The starting design is a 64-residue minibinder directed at a DUF4920 domain-containing protein from Cytophagales.

Target sequence: MKTSILSLLVTIFTSLAVYAQSDKAPSYFGEKIDAENANDVTELPEMMADQNELTAKVKGTVQAVCQAKGCWMDIDLGNGEVMKVKFKDYGFFVPKDIAGSNVVMEGIARREMVDVETLQHYAEDAGKSEEEVAAIKDPEEKYTFEAIGVIVQ

Starting design: QPYYYYYVYEDFQRDPRLARNLIRVILKQGIPPEQFSEEEREFFRRYASPEQLRQLRELGILPQ

Structure prediction before any mutation:
């Protein structure tokens, strides 16, 4: 009887310790939005097959945040590329320490075809070597997002 | 990487009010003055409003 009661109490404490694990509460930046019906950001290329601008609610993983000005973040597109996110009117920002976090955001997605000459010009201005510039041979589609609101989960 | 630098910079060139909005947001963060780079200080000199320049000097981010 005493041994059975002790075993039950140990089990209860173990369960309570598991329940005491905290989940991070979501944080809201910009206009208040909700997380319902967000598309995975990896769906944007398909969603934008016939259009260069789309009002959307999307979810993704933060790859990087601007450490200097706080004016942009990179969202992993899942294809080895990132989507650059800027904030409407630069009137709000996200915390600089959220790389690896999941986000939901609402705003305008844009798709732009950038030609080879333009890509090479940008690479030269960024200080890439002549070899690196010459390796750019194909135009690239680029995705950007102007967020009106962001949830950091 | 190189082209998103131009995306942000072009916005400020087209509409300097956007740069002033960003400066307002930065000023709310309470960043210690020594943490700003010279490039950030040059950005402030170029785009800050007269009122923002006064605040930046009072905080020790820009010289008097």
């Amino acid at each position: 009887m005493k041994t059975s009661i002790l075993s039950l109490l140990v089990t209860i404490f173990t369960s309570l310790a598991v329940y005491a694990q905290s989940d991070k509460a979501p944080s809201y930046f910009g206009e208040k939005i909700d997380a319902e019906n967000a598309n995975d950001v990896t769906e944007l290329p398909e969603m934008m097959a016939d259009q260069n601008e789309l009002t959307a609610k999307v979810k993704g993983t933060v790859q990087a945040v601007c450490q200097a000005k706080g004016c942009w973040m990179d969202i992993d597109l899942g294809n080895g590329e990132v989507m650059k996110v800027k904030f409407k009117d630069y009137g709000f920002f996200v915390p600089k320490d959220i790389a690896g976090s999941n986000v939901v955001m609402e705003g305008i997605a844009r798709r732009e075809m950038v030609d080879v000459e333009t890509l090479q010009h940008y690479a030269e201005d960024a200080g890439k070597s002549e070899e690196e510039v010459a390796a750019i041979k194909d135009p690239e589609e680029k995705y950007t997002f102007e967020a009106i609101g962001v949830i950091v989960q | 990487q190189p082209y998103y630098y131009y995306y942000v910079y072009e916005d400020f060139q087209r509409d300097p009010r956007l740069a002033r909005n960003l400066i307002r947001v930065i000023l709310k963060q309470g960043i210690p003055p020594e943490q700003f780079s010279e490039e950030e200080r040059e950005f402030f000199r170029r785009y800050a409003s007269p009122e923002q320049l006064r605040q930046l000097r009072e905080l020790g981010i820009l010289p008097q």

The binder's first two helices meet at target Y90, with helix 2 continuing toward target F93 and helix 3 reaching target A68 and K69. Its tyrosine-rich N-terminal stretch lies against target K84, Y122, D125, K142 and T144. All structures and changes in binding described here come from computation, and none has been measured.

## Design 1

The replacements are Y to E at position 3, D to E at 11, L to F at 18 and E to S at 40. Y3 touches target Y122 and K142, L18 target D89 and Y90, and E40 target A68. D11 forms a salt bridge with target K86 and a hydrogen bond with target Y90.

The design ranks lower and cannot be placed reliably on the target. E11 keeps the charge, but its extra length may spoil the geometry of those bonds.

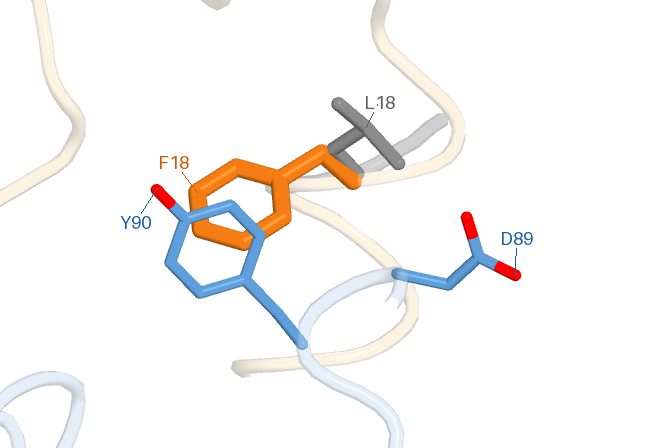
L to F at position 18, overlaid on the earlier pose beside target D89 and Y90, with the old side chain gray, the new one orange and target residues blue. Each close-up shows one of several predicted models, with close polar atoms joined by dashes; the description keeps to bonds found in a majority of the models.

## Design 2

Y to E at position 3 returns, with F to L at 12 and L to M at 18. F12 and L18 both rest against target Y90.

The predicted effect is negative, and the pose is uncertain. D11 is intact here, so losing the ring at position 3 or reshaping the cover over target Y90 may be enough to hurt.

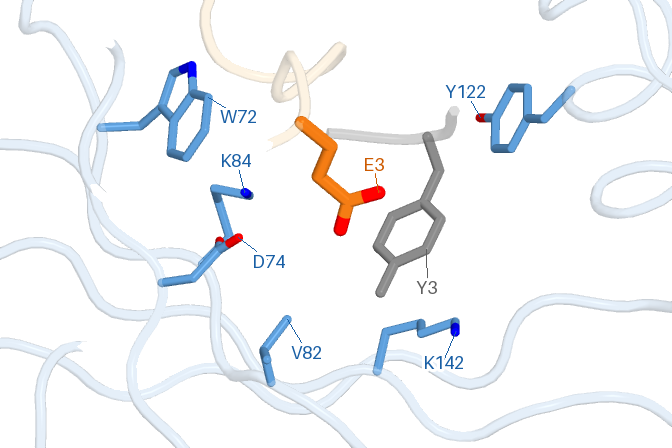
Y to E at position 3, overlaid on the earlier pose near target K84, Y122 and K142.

## Design 3

This design combines P to G at position 2, D to I at 11 and L to F at 18. P2 only grazes target Y122 and A126, while D11 and L18 share target Y90.

It underperforms in silico, with no dependable pose. Isoleucine can form neither of D11's polar bonds, a plausible contributor.

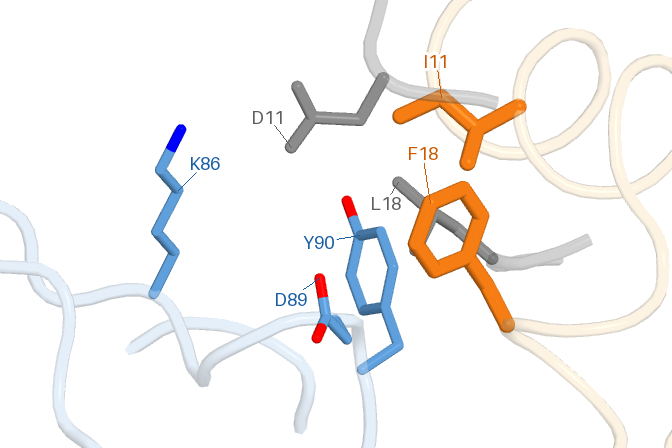
L to F at position 18 and D to I at 11, with target K86, D89 and Y90.

## Design 4

The changes are P to R at position 2, D to G at 11, F to Y at 12 and R to Q at 24. R24 brushes target G91, P2 is similarly peripheral, and D11 and F12 contact target Y90.

The set is predicted to be damaging and yields no trustworthy placement. Glycine removes the charge that pairs with target K86 and may also loosen helix 1.

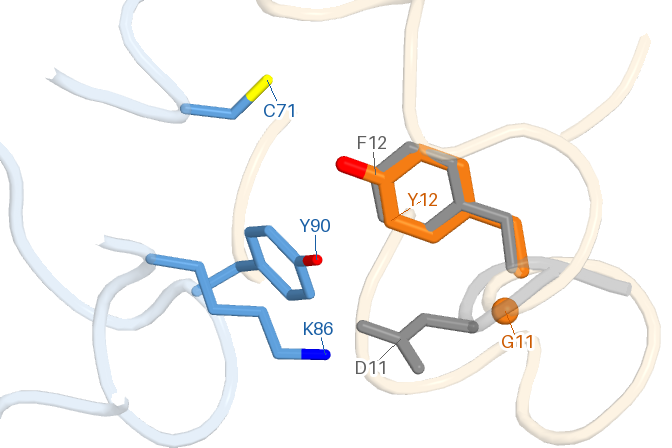
D to G at position 11 and F to Y at 12, overlaid on the earlier pose with target C71, K86 and Y90.

## Design 5

D to G at position 11 now comes with N to R at 21 and Q to E at 29. N21 hydrogen-bonds to the backbone of target D89, and Q29 lies against target F93.

This also ranks below the start, its pose unresolved. Short polar side chains may fit best at 11 and 21, though neither position is tested alone.

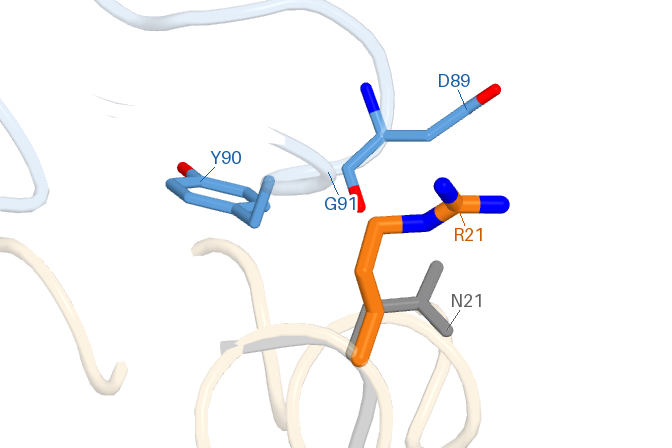
N to R at position 21, overlaid on the earlier pose near target D89, Y90 and G91.

## Design 6

The replacements are Y to P at position 7, L to M at 22 and I to L at 31. Y7 touches target T144 and L22 target C71, while I31 has no lasting contact.

The predicted effect is positive, and this becomes the working design. The binder shifts: P7 meets target K84, M22 spans target C71, Y90 and F93, and L31 reaches target K69. Binder F36 also meets that lysine, E40 forms a salt bridge with it, and V8 gains target W72, while Y6 leaves target D125. Flexible methionine may fill the hydrophobic patch better, and proline may suit the start of helix 1, but their shares cannot be separated.

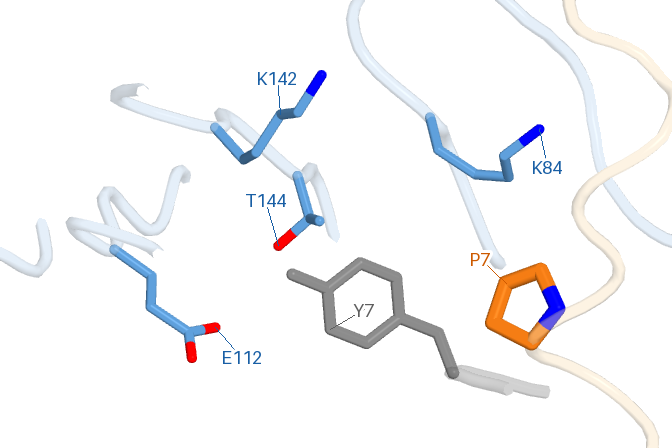
Y to P at position 7, with target K84, E112, K142 and T144.

## Design 7

Next come Y to V at position 5, V to I at 25 and E to K at 40. Y5 now touches target K84 and Y122, V25 lies over target G91, F92 and F93, and E40 pairs with target K69.

The design is predicted to destabilize the complex severely, and no clear pose emerges. The charge reversal is a likely factor, since it would put a lysine opposite target K69.

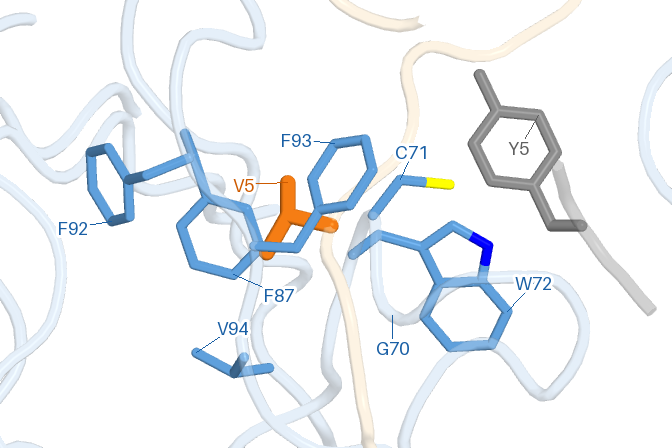
Y to V at position 5, overlaid on the earlier pose with target C71, W72, F92 and F93.

## Design 8

The only replacement is Y to P at position 4, where the tyrosine no longer holds a consistent target contact.

It outperforms the working design in silico and takes its place. P4 makes no stable contact either, but the pose moves and binder Y5 settles against target A68, K69 and C71. The benefit seems indirect, perhaps because proline restricts the loop's backbone and positions its neighbor.

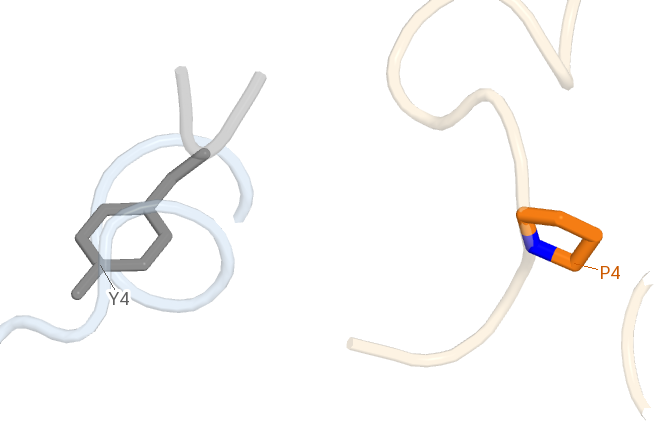
Y to P at position 4, with the old binder overlaid on the new pose and no target residue close enough to draw.

## Design 9

Y to F at position 5 removes the hydroxyl from the ring lying on target A68, K69 and C71.

The design ranks lower. The pose shifts, F5 only skims target T144, and binder Y6 loses a backbone hydrogen bond to target W72. The contacts do not show why so small a change moves the loop, and the result may depend on the surrounding residues.

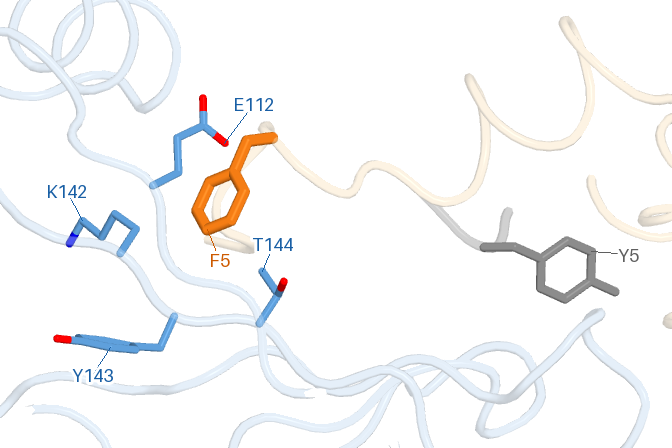
Y to F at position 5, with the old binder overlaid on the new pose near target E112, K142, Y143 and T144.

## Design 10

This design has Y to E at position 6, V to L at 8 and Y to W at 47. Y6 makes the backbone bond to target W72, V8 touches target W72 and Y90, and Y47 has no regular partner on the target.

The combination is predicted to be advantageous and becomes the working design. L8 adds target K86, while E6 and W47 hold no persistent contacts. Binder P4 takes over the backbone bond to target W72 and touches target A68, and Y5 trades target K69 for C66. Leucine's longer reach may help, as may the reseated loop.

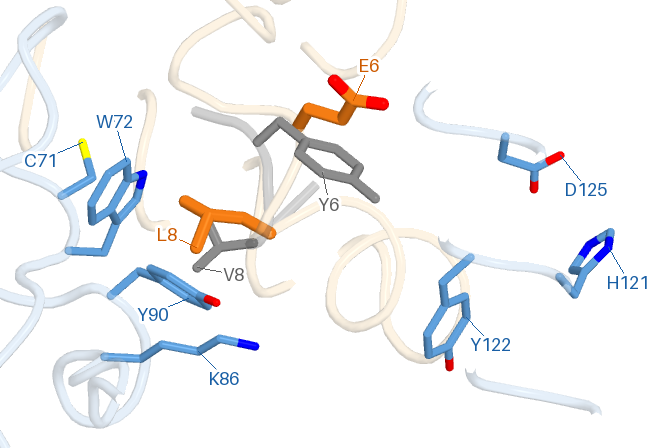
V to L at position 8 and Y to E at 6, with target C71, W72, K86, Y90 and Y122.

## Design 11

The replacements are L to V at position 8, F to V at 12, V to W at 25 and E to L at 40. L8 touches target W72, K86 and Y90, F12 target Y90, V25 target G91 and F93, and E40 target A68 and K69.

It ranks far lower, in a shifted pose. V8 contacts only target C71 and Y90, V12 falls out of contact, and W25 exchanges target G91 for F92. L40 touches target K69 but cannot form the salt bridge, and the binder's N-terminal loop loses contacts too. The valines probably leave gaps, while tryptophan may be too bulky beside target G91.

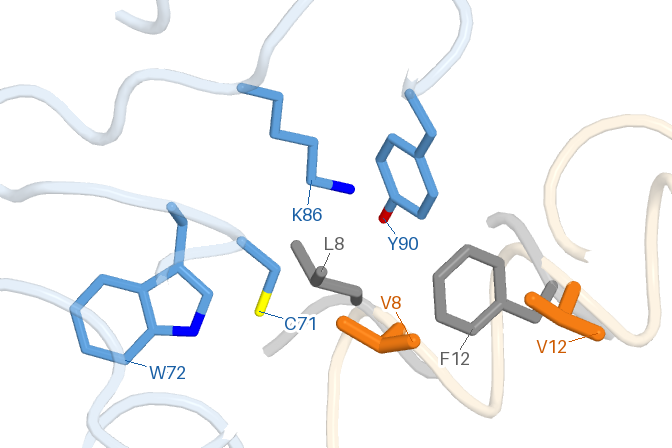
L to V at position 8 and F to V at 12, with target C71, W72, K86 and Y90.

## Design 12

Y to F at positions 3 and 5 is combined with Q to M at 29 and Q to E at 35. Y3 has no stable contact, and Y5 lies on target C66, A68 and C71. Q29 grazes target K69 and F93, and Q35 makes a backbone hydrogen bond with that lysine.

The design is predicted to stabilize the complex and is carried forward. F5 keeps the tyrosine's partners and adds target K69, M29 sits firmly against target K69 and F93, and L8 gains target C71. E35 keeps the backbone bond, and F3 stays free. Methionine probably offers a better nonpolar surface, and the added negative charge may complement the lysine. F5 underperformed in design 9, so either its setting has changed or the other replacements outweigh it.

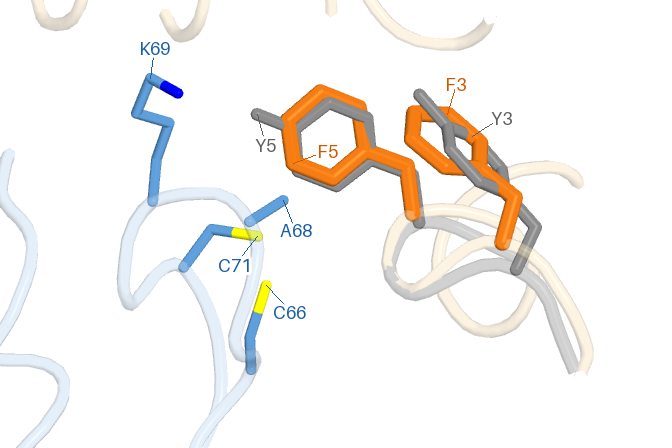
Y to F at positions 5 and 3, with target C66, A68, K69 and C71.

## Design 13

Here the changes are F to Y at position 5, L to M at 8 and F to A at 36. F5 covers the target loop around A68, L8 touches target C71, W72, K86 and Y90, and F36 leans on target K69.

The predicted effect is strongly negative. Y5 keeps only target A68 and C71, M8 only target C71 and Y90, and A36 loses contact. Binder M29 and E35 also let go of target K69, and M22 of target Y90. Tyrosine served at position 5 before, so the losses at 8 and 36 are likelier causes.

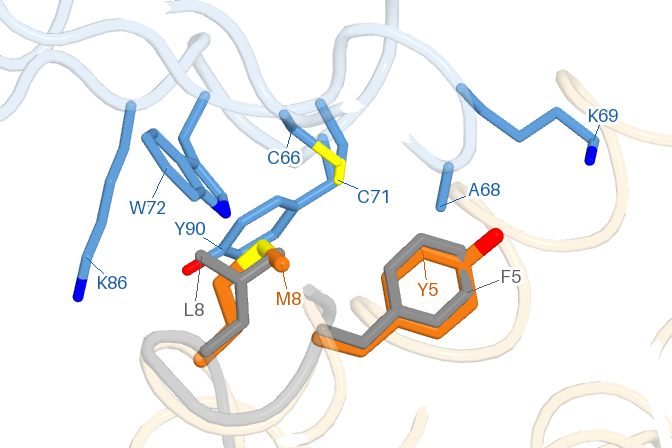
F to Y at position 5 and L to M at 8, with target A68, K69, C71, W72 and Y90.

## Design 14

The replacements are P to V at position 7, F to V at 12, M to F at 29 and F to Y at 36. P7 touches target W72 and K84, F12 target Y90, M29 target K69 and F93, and F36 target K69.

The design underperforms badly in silico. F29 and Y36 keep their partners, but V12 no longer reaches target Y90. Both V7 and L8 lose target W72, and F5 loses target C66 and K69, although P4 picks up that cysteine. Poorer seating of helix 1 is a plausible explanation.

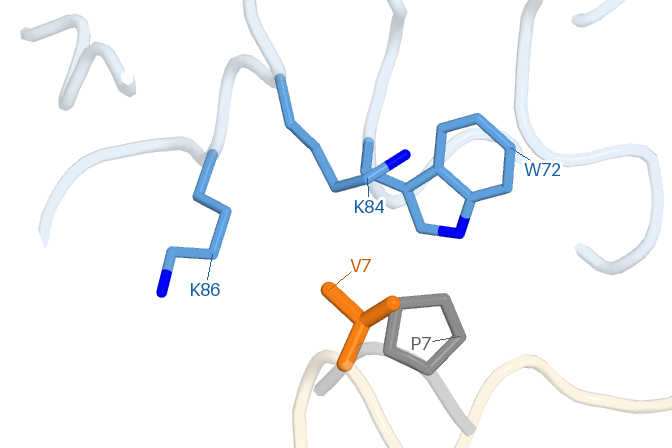
P to V at position 7, with target W72, K84 and K86.

## Design 15

L to A at position 18 shortens a side chain that rests on target D89 and Y90.

The replacement is predicted to be damaging. A18 still touches target Y90 but no longer D89. As the sole change, it suggests that leucine's reach matters, and the earlier designs carrying F or M here also ranked lower.

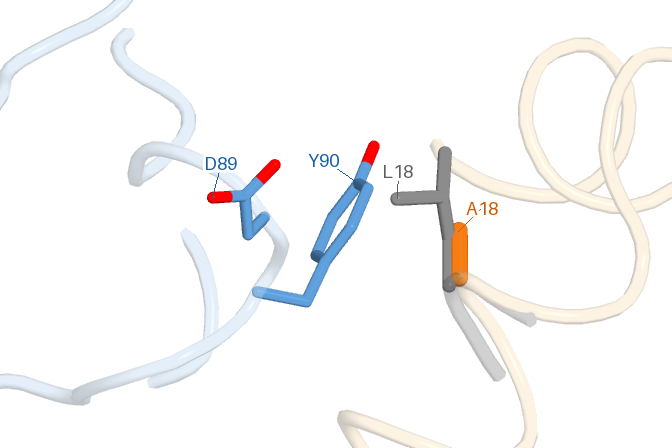
L to A at position 18, with target D89 and Y90.

## Design 16

This design carries L to F at position 8, M to F at 22, L to I at 31 and A to G at 48. L8 and M22 share target C71 and Y90, L31 touches target K69, and A48 has no lasting contact.

It ranks far below the working design. F22 and I31 keep their partners and G48 stays free, but F8 loses target K86. Binder P4 loses its bond to target W72, and F5 leaves target C66 and A68. The added rings may crowd the interface and displace the N-terminal loop.

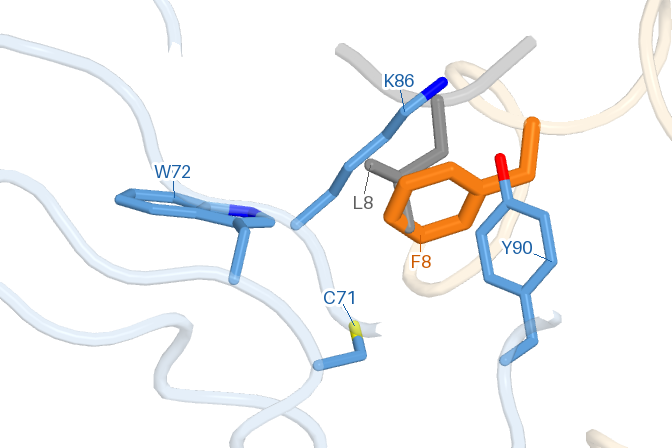
L to F at position 8, with target C71, W72, K86 and Y90.

## Design 17

The changes are P to Y at position 4, F to L at 12, V to F at 25 and E to Y at 40. P4 contacts target A68 and W72, F12 target Y90, V25 target G91 and F93, and E40 target K69.

The set is predicted to be highly damaging, and the binder cannot be placed with confidence. Undoing the proline favored in design 8 and removing the salt bridge could both contribute.

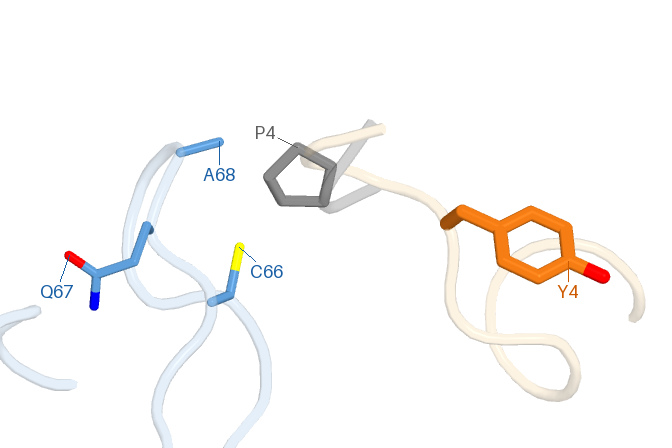
P to Y at position 4, overlaid on the earlier pose near target C66, Q67 and A68.

## Design 18

The replacements are M to S at position 22, I to D at 26 and F to D at 36. M22 lies on target C71, Y90 and F93, I26 on target K69 and F93, and F36 on target K69.

The design is predicted to destabilize the complex greatly and has no reliable pose. Aspartates might seem to suit target K69, but these positions probably need to cover the lysine's carbon chain and the neighboring hydrophobic patch. The binder's own core may suffer too.

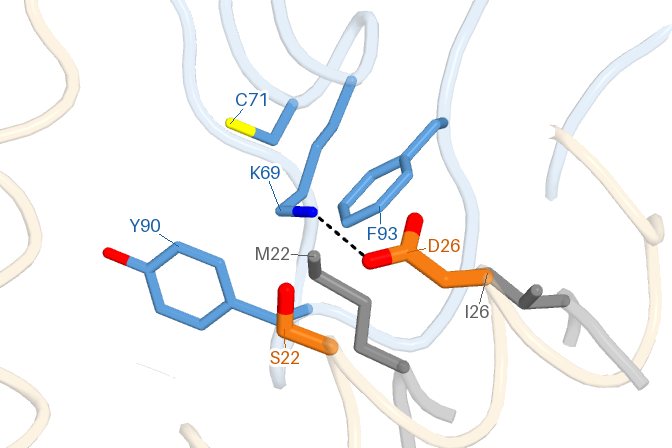
M to S at position 22 and I to D at 26, with target K69, C71, Y90 and F93.

## What the predictions favor

The best overall is design 12, which accumulates the replacements from designs 6, 8, 10 and 12. It ranks far above the start, and its modelled interface is confident.

Final design: QPFPFEPLYEDFQRDPRLARNMIRVILKMGLPPEEFSEEEREFFRRWASPEQLRQLRELGILPQ

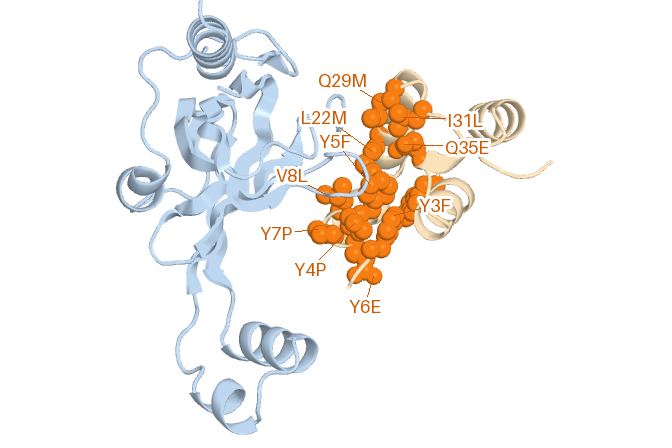
The final complex, with the target pale blue, the binder pale orange and side chains that differ from the start as orange spheres.

The predictions favor close nonpolar cover over target C71, W72, Y90 and F93. On the binder this means leucine at 8 and 18, phenylalanine at 12, methionine at 22 and a compact valine at 25. Prolines at 4 and 7 appear to seat the N-terminal stretch, with an aromatic ring at 5 against the target loop from C66 to C71.

Target K69 is best served by hydrophobic side chains at binder positions 26, 29, 31 and 36, a backbone hydrogen bond from 35 and an acidic partner at 40. The favored designs also keep binder D11 bonded to target K86 and Y90, and binder N21 bonded to the backbone of target D89.

The predictions argue against removing the acids at 11 and 40, shrinking 12, 18 or 36, putting large rings at 8, 22 or 25, and making the hydrophobic face polar. Most of these preferences are inferred from combined replacements, and only positions 4, 5 and 18 were changed alone.